The target was biogenesis of lysosome-related organelles complex 1 subunit BLI1, from Yarrowia.

Its sequence was: MEKTVKAAENLIDAQTDYTVAWLDSLEDVNRQQTKKYKQLAEATKGLENDREYLEGLNNENARYVDQLKQVRGHLDTLEKLVGEVDEWSKELEVKVRRMNQERS

The starting minibinder was: SEKALTQAHQNLADAITDLQAEIDAKKAKAKSEKDEKEIKDMENLLALAKKILSASLALTSAQTKIMAILNGEDPDNQ

This is the structural model for those sequences.
Amino acid sequence: MEKTVKAAENLIDAQTDYTVAWLDSLEDVNRQQTKKYKQLAEATKGLENDREYLEGLNNENARYVDQLKQVRGHLDTLEKLVGEVDEWSKELEVKVRRMNQERS
Amino acid sequence: SEKALTQAHQNLADAITDLQAEIDAKKAKAKSEKDEKEIKDMENLLALAKKILSASLALTSAQTKIMAILNGEDPDNQ
Repeated sequence: MEKTVKAAENLIDAQTDYTVAWLDSLEDVNRQQTKKYKQLAEATKGLENDREYLEGLNNENARYVDQLKQVRGHLDTLEKLVGEVDEWSKELEVKVRRMNQERS
Repeated sequence: SEKALTQAHQNLADAITDLQAEIDAKKAKAKSEKDEKEIKDMENLLALAKKILSASLALTSAQTKIMAILNGEDPDNQ
């Protein structure tokens, strides 16, 4: 029982540390994508008369929007799971404290 | 780090297996209402630990898929 509680607490701590680092990585990726689209906008100023190139750029924007919709869906799931883990962590702490008190 | 998280998943999975064995052994020896209450408390802890492990694995999977999509990779092949 104590081994299980400790392992669960360690997992929650490890998941928290990983998620914080993961959020930093997500911010970096978002910053790099913003920079990439700024560079594409600058490069296309000289190609305003090329309709086929502009249509290709528009298709890339549509794909990017679809990727963001998928990411938003996964972020909603992630937020829900974080909330559930936090709730279950608190419940675990309370139950184990009661069990230890009853055994002493 | 990702290595520490993977080890924590494995450690909790191993601890769950051990707790199930403890529950089974305690059921074979149970003599009293106190023993039955302890078994119920152990079963409740087991169920909660399984939920935590499952949620953490699902969360890690979602995080991996998000990064794969943002990097232009196949999220299902990660």

Every structure and outcome here was predicted by computer, and none was measured in an experiment.

The first variant carried L48F, in the binder's second helix, and ranked about level with the starting design, which remained the template, meaning the best design so far. Leucine had rested against the target's W88, E91 and L92. Phenylalanine traded those for K95, with no evident gain.

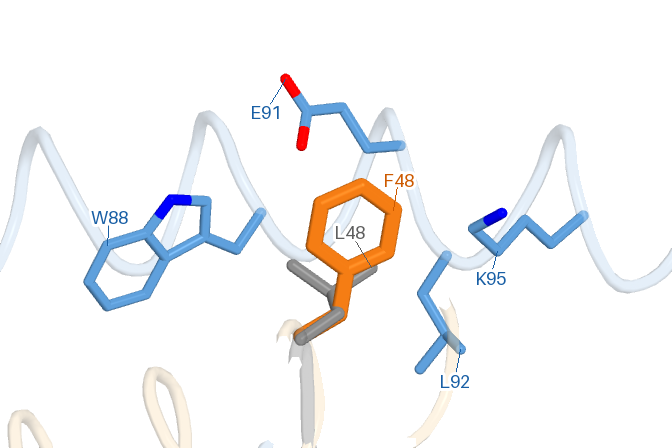
L48F beside target W88, E91, L92 and K95, with the old side chain gray, the new one orange and target residues blue. Each close-up shows one of several predicted models, with close polar atoms joined by dashes; only those that persist from model to model count as bonds in the text.

L5Y, in the first helix, was predicted to be harmless but was not kept. Like leucine, tyrosine lay along target A14, Q15 and Y18. It added a hydrogen bond to Q15, but binder T60 and Q63 lost theirs to that residue, perhaps cancelling any benefit.

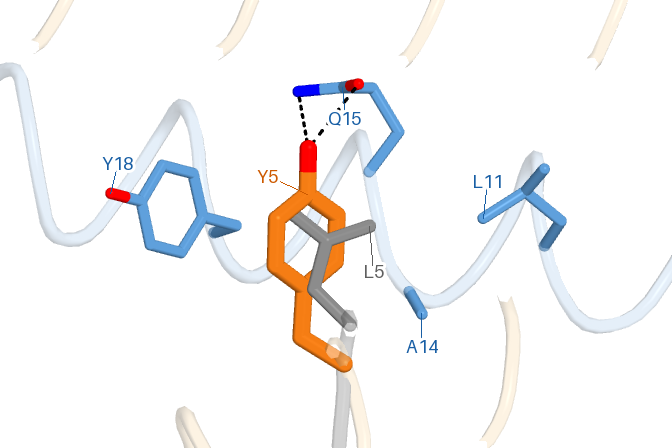
L5Y with target L11, A14, Q15 and Y18.

Further along that helix, L19Q ranked better and became the template. Leucine had touched target M1 and T4, whereas glutamine stayed against T4 and hydrogen-bonded to it. An amide probably suited the threonine's hydroxyl better than a hydrocarbon did.

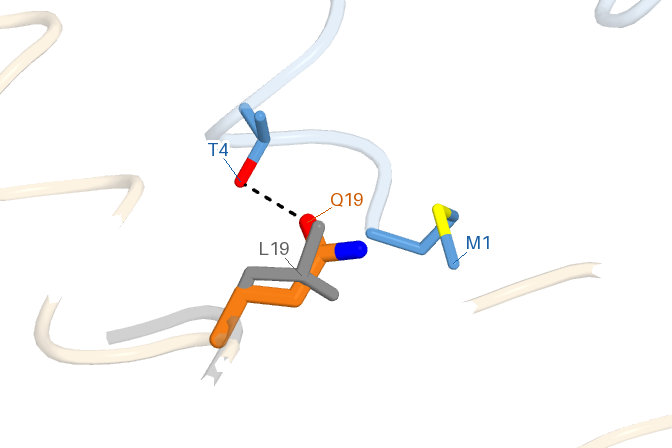
L19Q next to target M1 and T4.

L70V, near the end of the second helix, left the ranking about the same and was set aside. The shorter valine kept a hydrophobic contact with target V29 and exchanged V71 for L26, apparently an even swap.

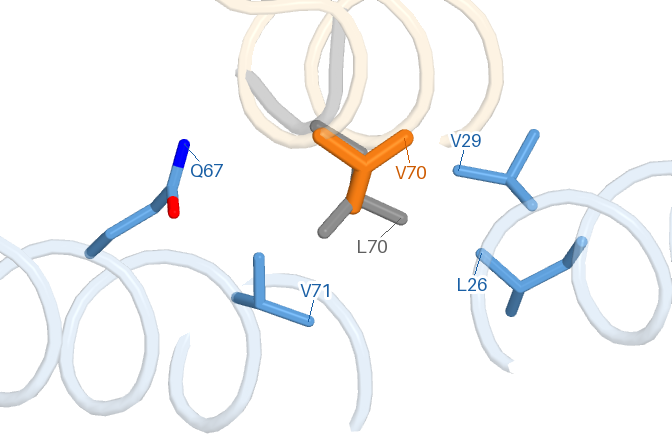
L70V among target L26, V29, Q67 and V71.

K37L, early in the second helix, was expected neither to help nor to hurt, so the template stood. Lysine had formed a salt bridge with target E102, while leucine found no lasting partner. That bridge seemed to contribute little.

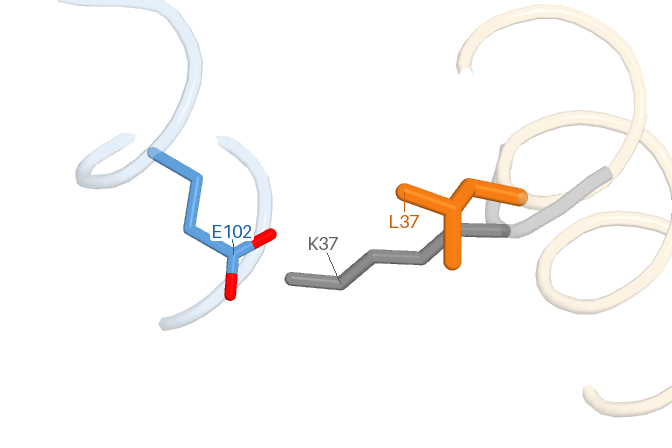
K37L with target E102.

The variant with L59M, midway along the second helix, scored above the template and replaced it. Both side chains sat among target Q15, L78, L81 and V82, so the contacts alone did not explain the gain. Flexible, unbranched methionine may have fitted this largely hydrophobic patch more comfortably.

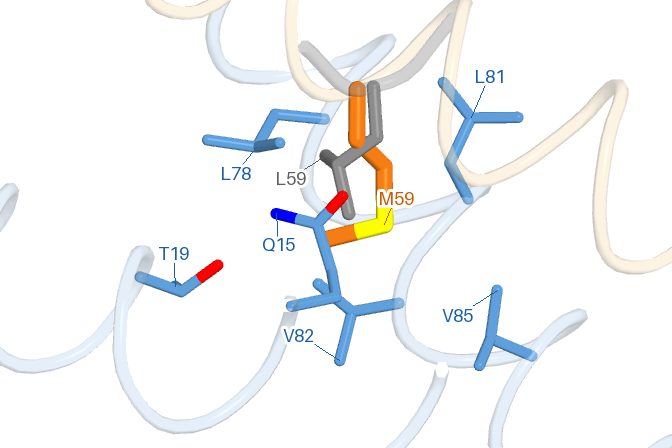
L59M amid target Q15, T19, L78, L81, V82 and V85.

Next, E22D in the first helix and I66H in the second together ranked far lower, and both were dropped. Binder E22 had only grazed target M1, and aspartate made no stable contact. Binder I66 had nestled against target W22, H74 and L75, whereas histidine kept W22 but shifted to L26 and V71. A polar ring may have suited these greasy surroundings poorly, although neither mutation was tested alone.

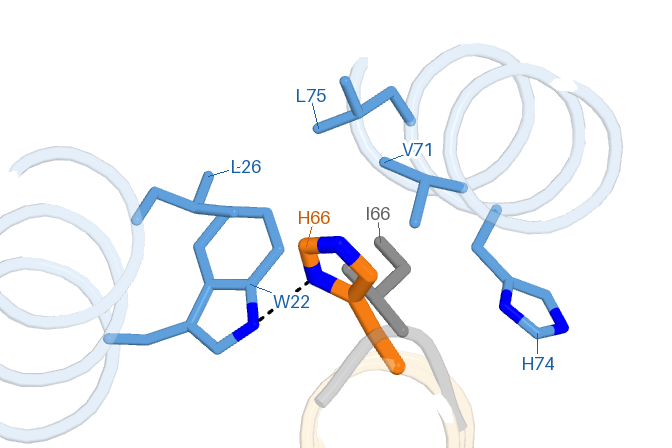
I66H with target W22, L26, V71, H74 and L75.

K51Y, in the second helix, was predicted to be very harmful and was discarded. Lysine and tyrosine both leaned on target W88, but with tyrosine present, binder A58 lost touch with target L81. The rigid ring may have disturbed the fit between the helices, though the contacts hardly accounted for so large a drop.

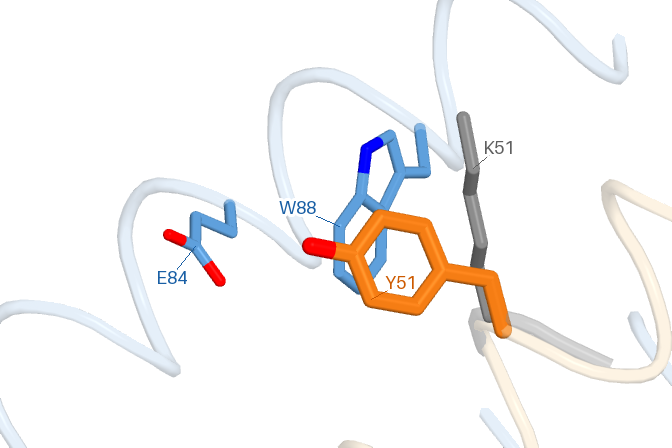
K51Y alongside target E84 and W88.

A variant pairing L5W with S56F, one in each helix, scored far below the template and went no further. Tryptophan kept leucine's target neighbors, A14, Q15 and Y18, and hydrogen-bonded to Q15. Phenylalanine gave up serine's hydrogen bond to Q15 and pressed against target L11, I12, Q15 and V85. Farther away, binder Q19 lost its hold on target T4. So much bulk around Q15 may have displaced the binder, but the blame could not be divided.

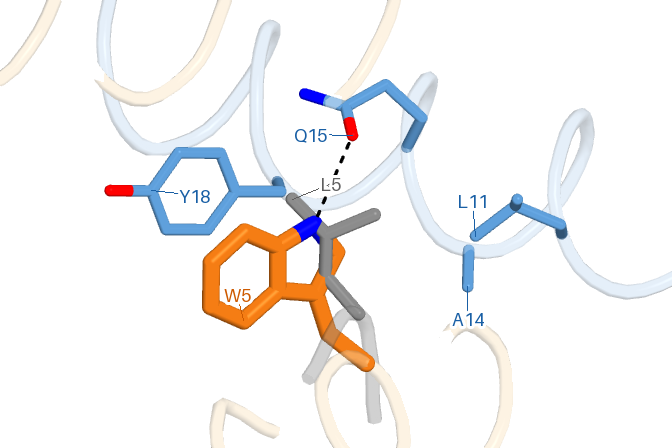
L5W beside target L11, A14, Q15 and Y18.

N44D and L70V, both in the second helix, ranked higher together and entered the template. Asparagine had scarcely reached target K95, but the negatively charged aspartate formed a salt bridge with it, as did nearby binder D41. Valine again met target L26 and V29. Because L70V alone had been neutral on an earlier template, the charge pairing was the likelier source of the gain.

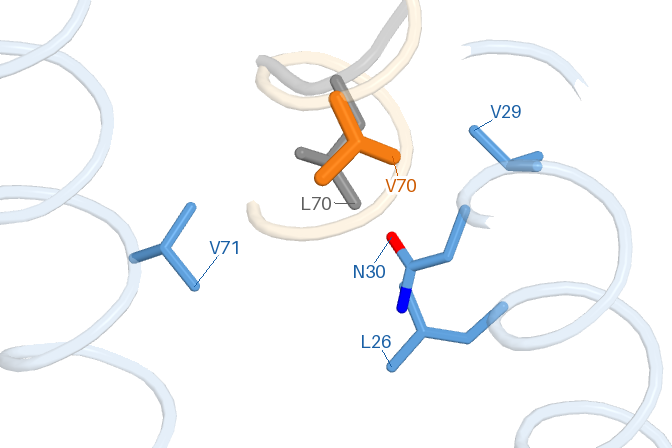
L70V with target L26, V29, N30 and V71.

The combination of Q63M and M67Y, late in the second helix, was expected to hurt and was not adopted. Methionine preserved glutamine's contacts with target Y18, W22 and L78 but could not replace its hydrogen bonds to Q15 and T19. At binder position 67, tyrosine kept target S25 and reached V29, but let go of W22 and L26. Either loss could have mattered.

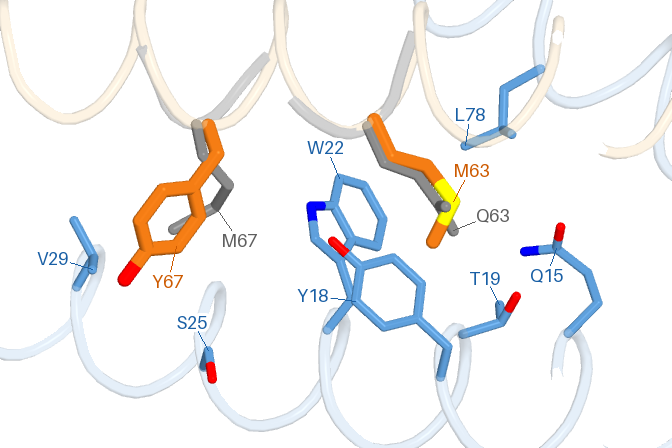
Q63M and M67Y among target Q15, Y18, T19, W22, S25, V29 and L78.

With L12Y in the first helix and I66M in the second, the design ranked far worse, leaving the template unchanged. Tyrosine added target L11 to leucine's A7 and A8, and methionine added V71 and L78 to isoleucine's partners. However, binder A15 lost its backbone hydrogen bond to target T4, and binder D41 its salt bridge to target K95. One or both longer side chains may have gained local contacts at the expense of the wider fit.

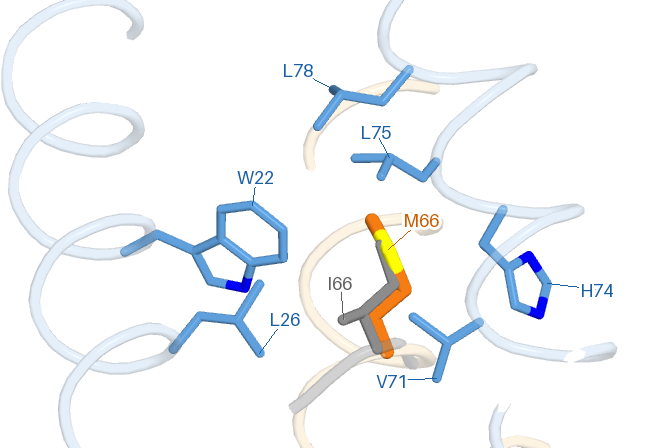
I66M amid target W22, L26, V71, H74, L75 and L78.

A4N, in the first helix, combined with I66T scored below the template and was rejected. Binder position 4 merely brushed target A14 with either side chain. Threonine, smaller and more polar than isoleucine, touched target W22 and V71 but lost H74 and L75, plausibly loosening the packing there.

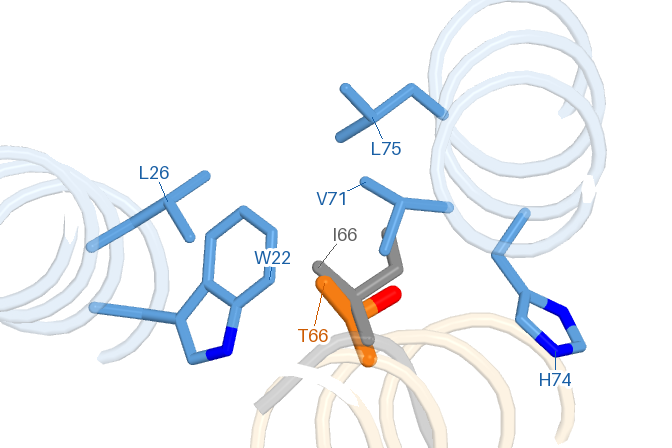
I66T beside target W22, L26, V71, H74 and L75.

I66T on its own ranked far lower than the template and was also rejected. Target H74 and L75 were lost again, and this time the drop could be assigned to that mutation. The milder result with A4N hinted at some compensation, which the contacts did not explain.

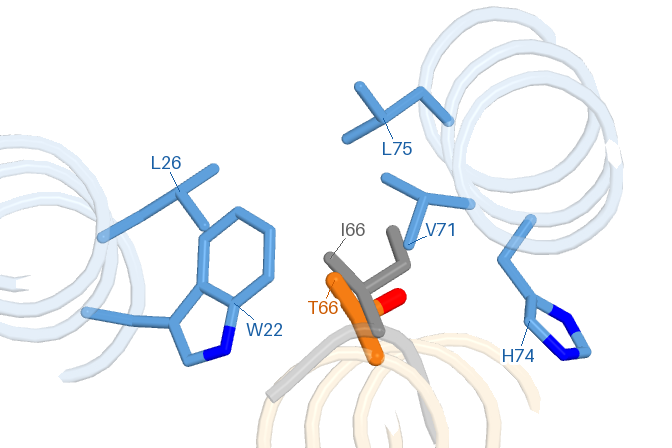
I66T with target W22, L26, V71, H74 and L75.

E2L, at the start of the first helix, scored about even with the template and was not retained. Glutamate and leucine both lay against target Y18, suggesting that this contact did not depend on charge.

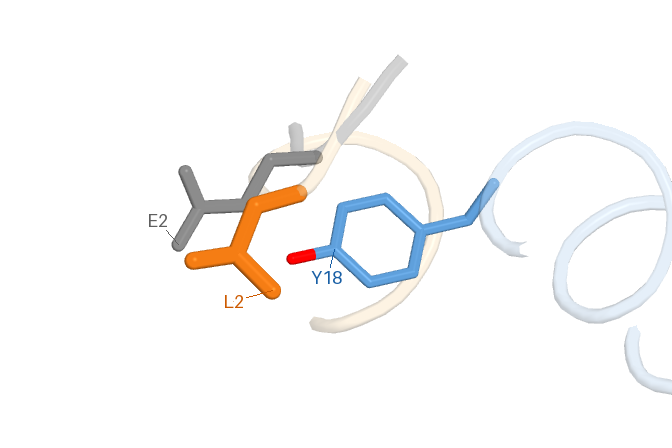
E2L next to target Y18.

A8Q in the first helix and N71V in the second were together predicted to be harmless, but did not displace the template. Glutamine extended alanine's contact with target L11 to N10 and A14, and valine settled against target V29, which asparagine had only skimmed. The extra contact brought no apparent advantage.

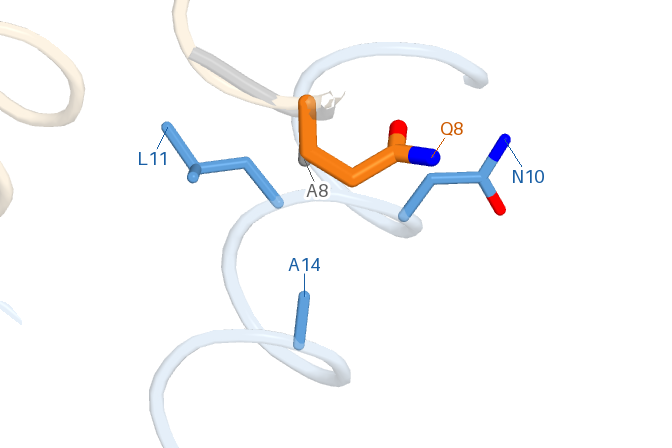
A8Q alongside target N10, L11 and A14.

The best design overall therefore carried L19Q, N44D, L59M and L70V. It ranked far better than the start, and its interface was predicted with confidence.

Its sequence was: SEKALTQAHQNLADAITDQQAEIDAKKAKAKSEKDEKEIKDMEDLLALAKKILSASLAMTSAQTKIMAIVNGEDPDNQ

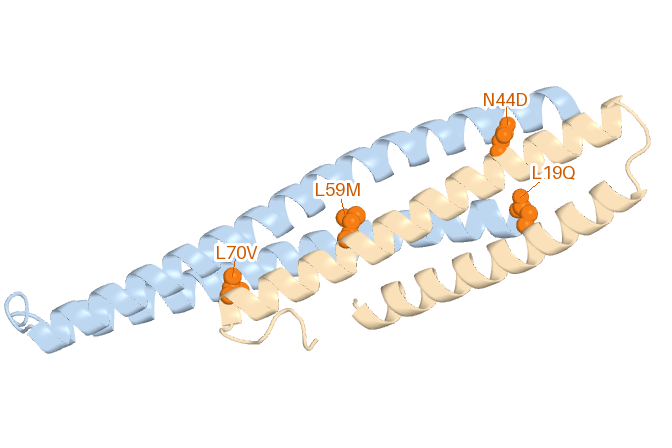
The whole final complex, with the target pale blue, the binder pale orange and the side chains that differ from the start as orange spheres.

So what did this target want from a binder? The predictions favored a long, mostly hydrophobic face built from both helices. Binder L5, A8 and L12 followed the target from A7 to Y18, binder L45, L48 and I52 covered the area around target W88 and L92, and binder I66, M67 and V70 met the patch around target W22 and L26. Methionine was preferred to leucine at binder position 59, against target L78, L81 and V82.

They also favored polar residues with matching partners: glutamine at binder position 19 for target T4, and probably aspartate at 44, alongside D41, for target K95. Binder S56 and Q63, both hydrogen-bonded to target Q15, seemed worth preserving, although each was changed only in a pair.

The clearest things to avoid in the binder were threonine in place of I66 and tyrosine in place of K51. Indeed, every variant that gave up I66 ranked lower. Binder positions 2, 37 and 48 tolerated the substitutions tried, but simply adding bulk or contacts was no dependable route to better predicted binding.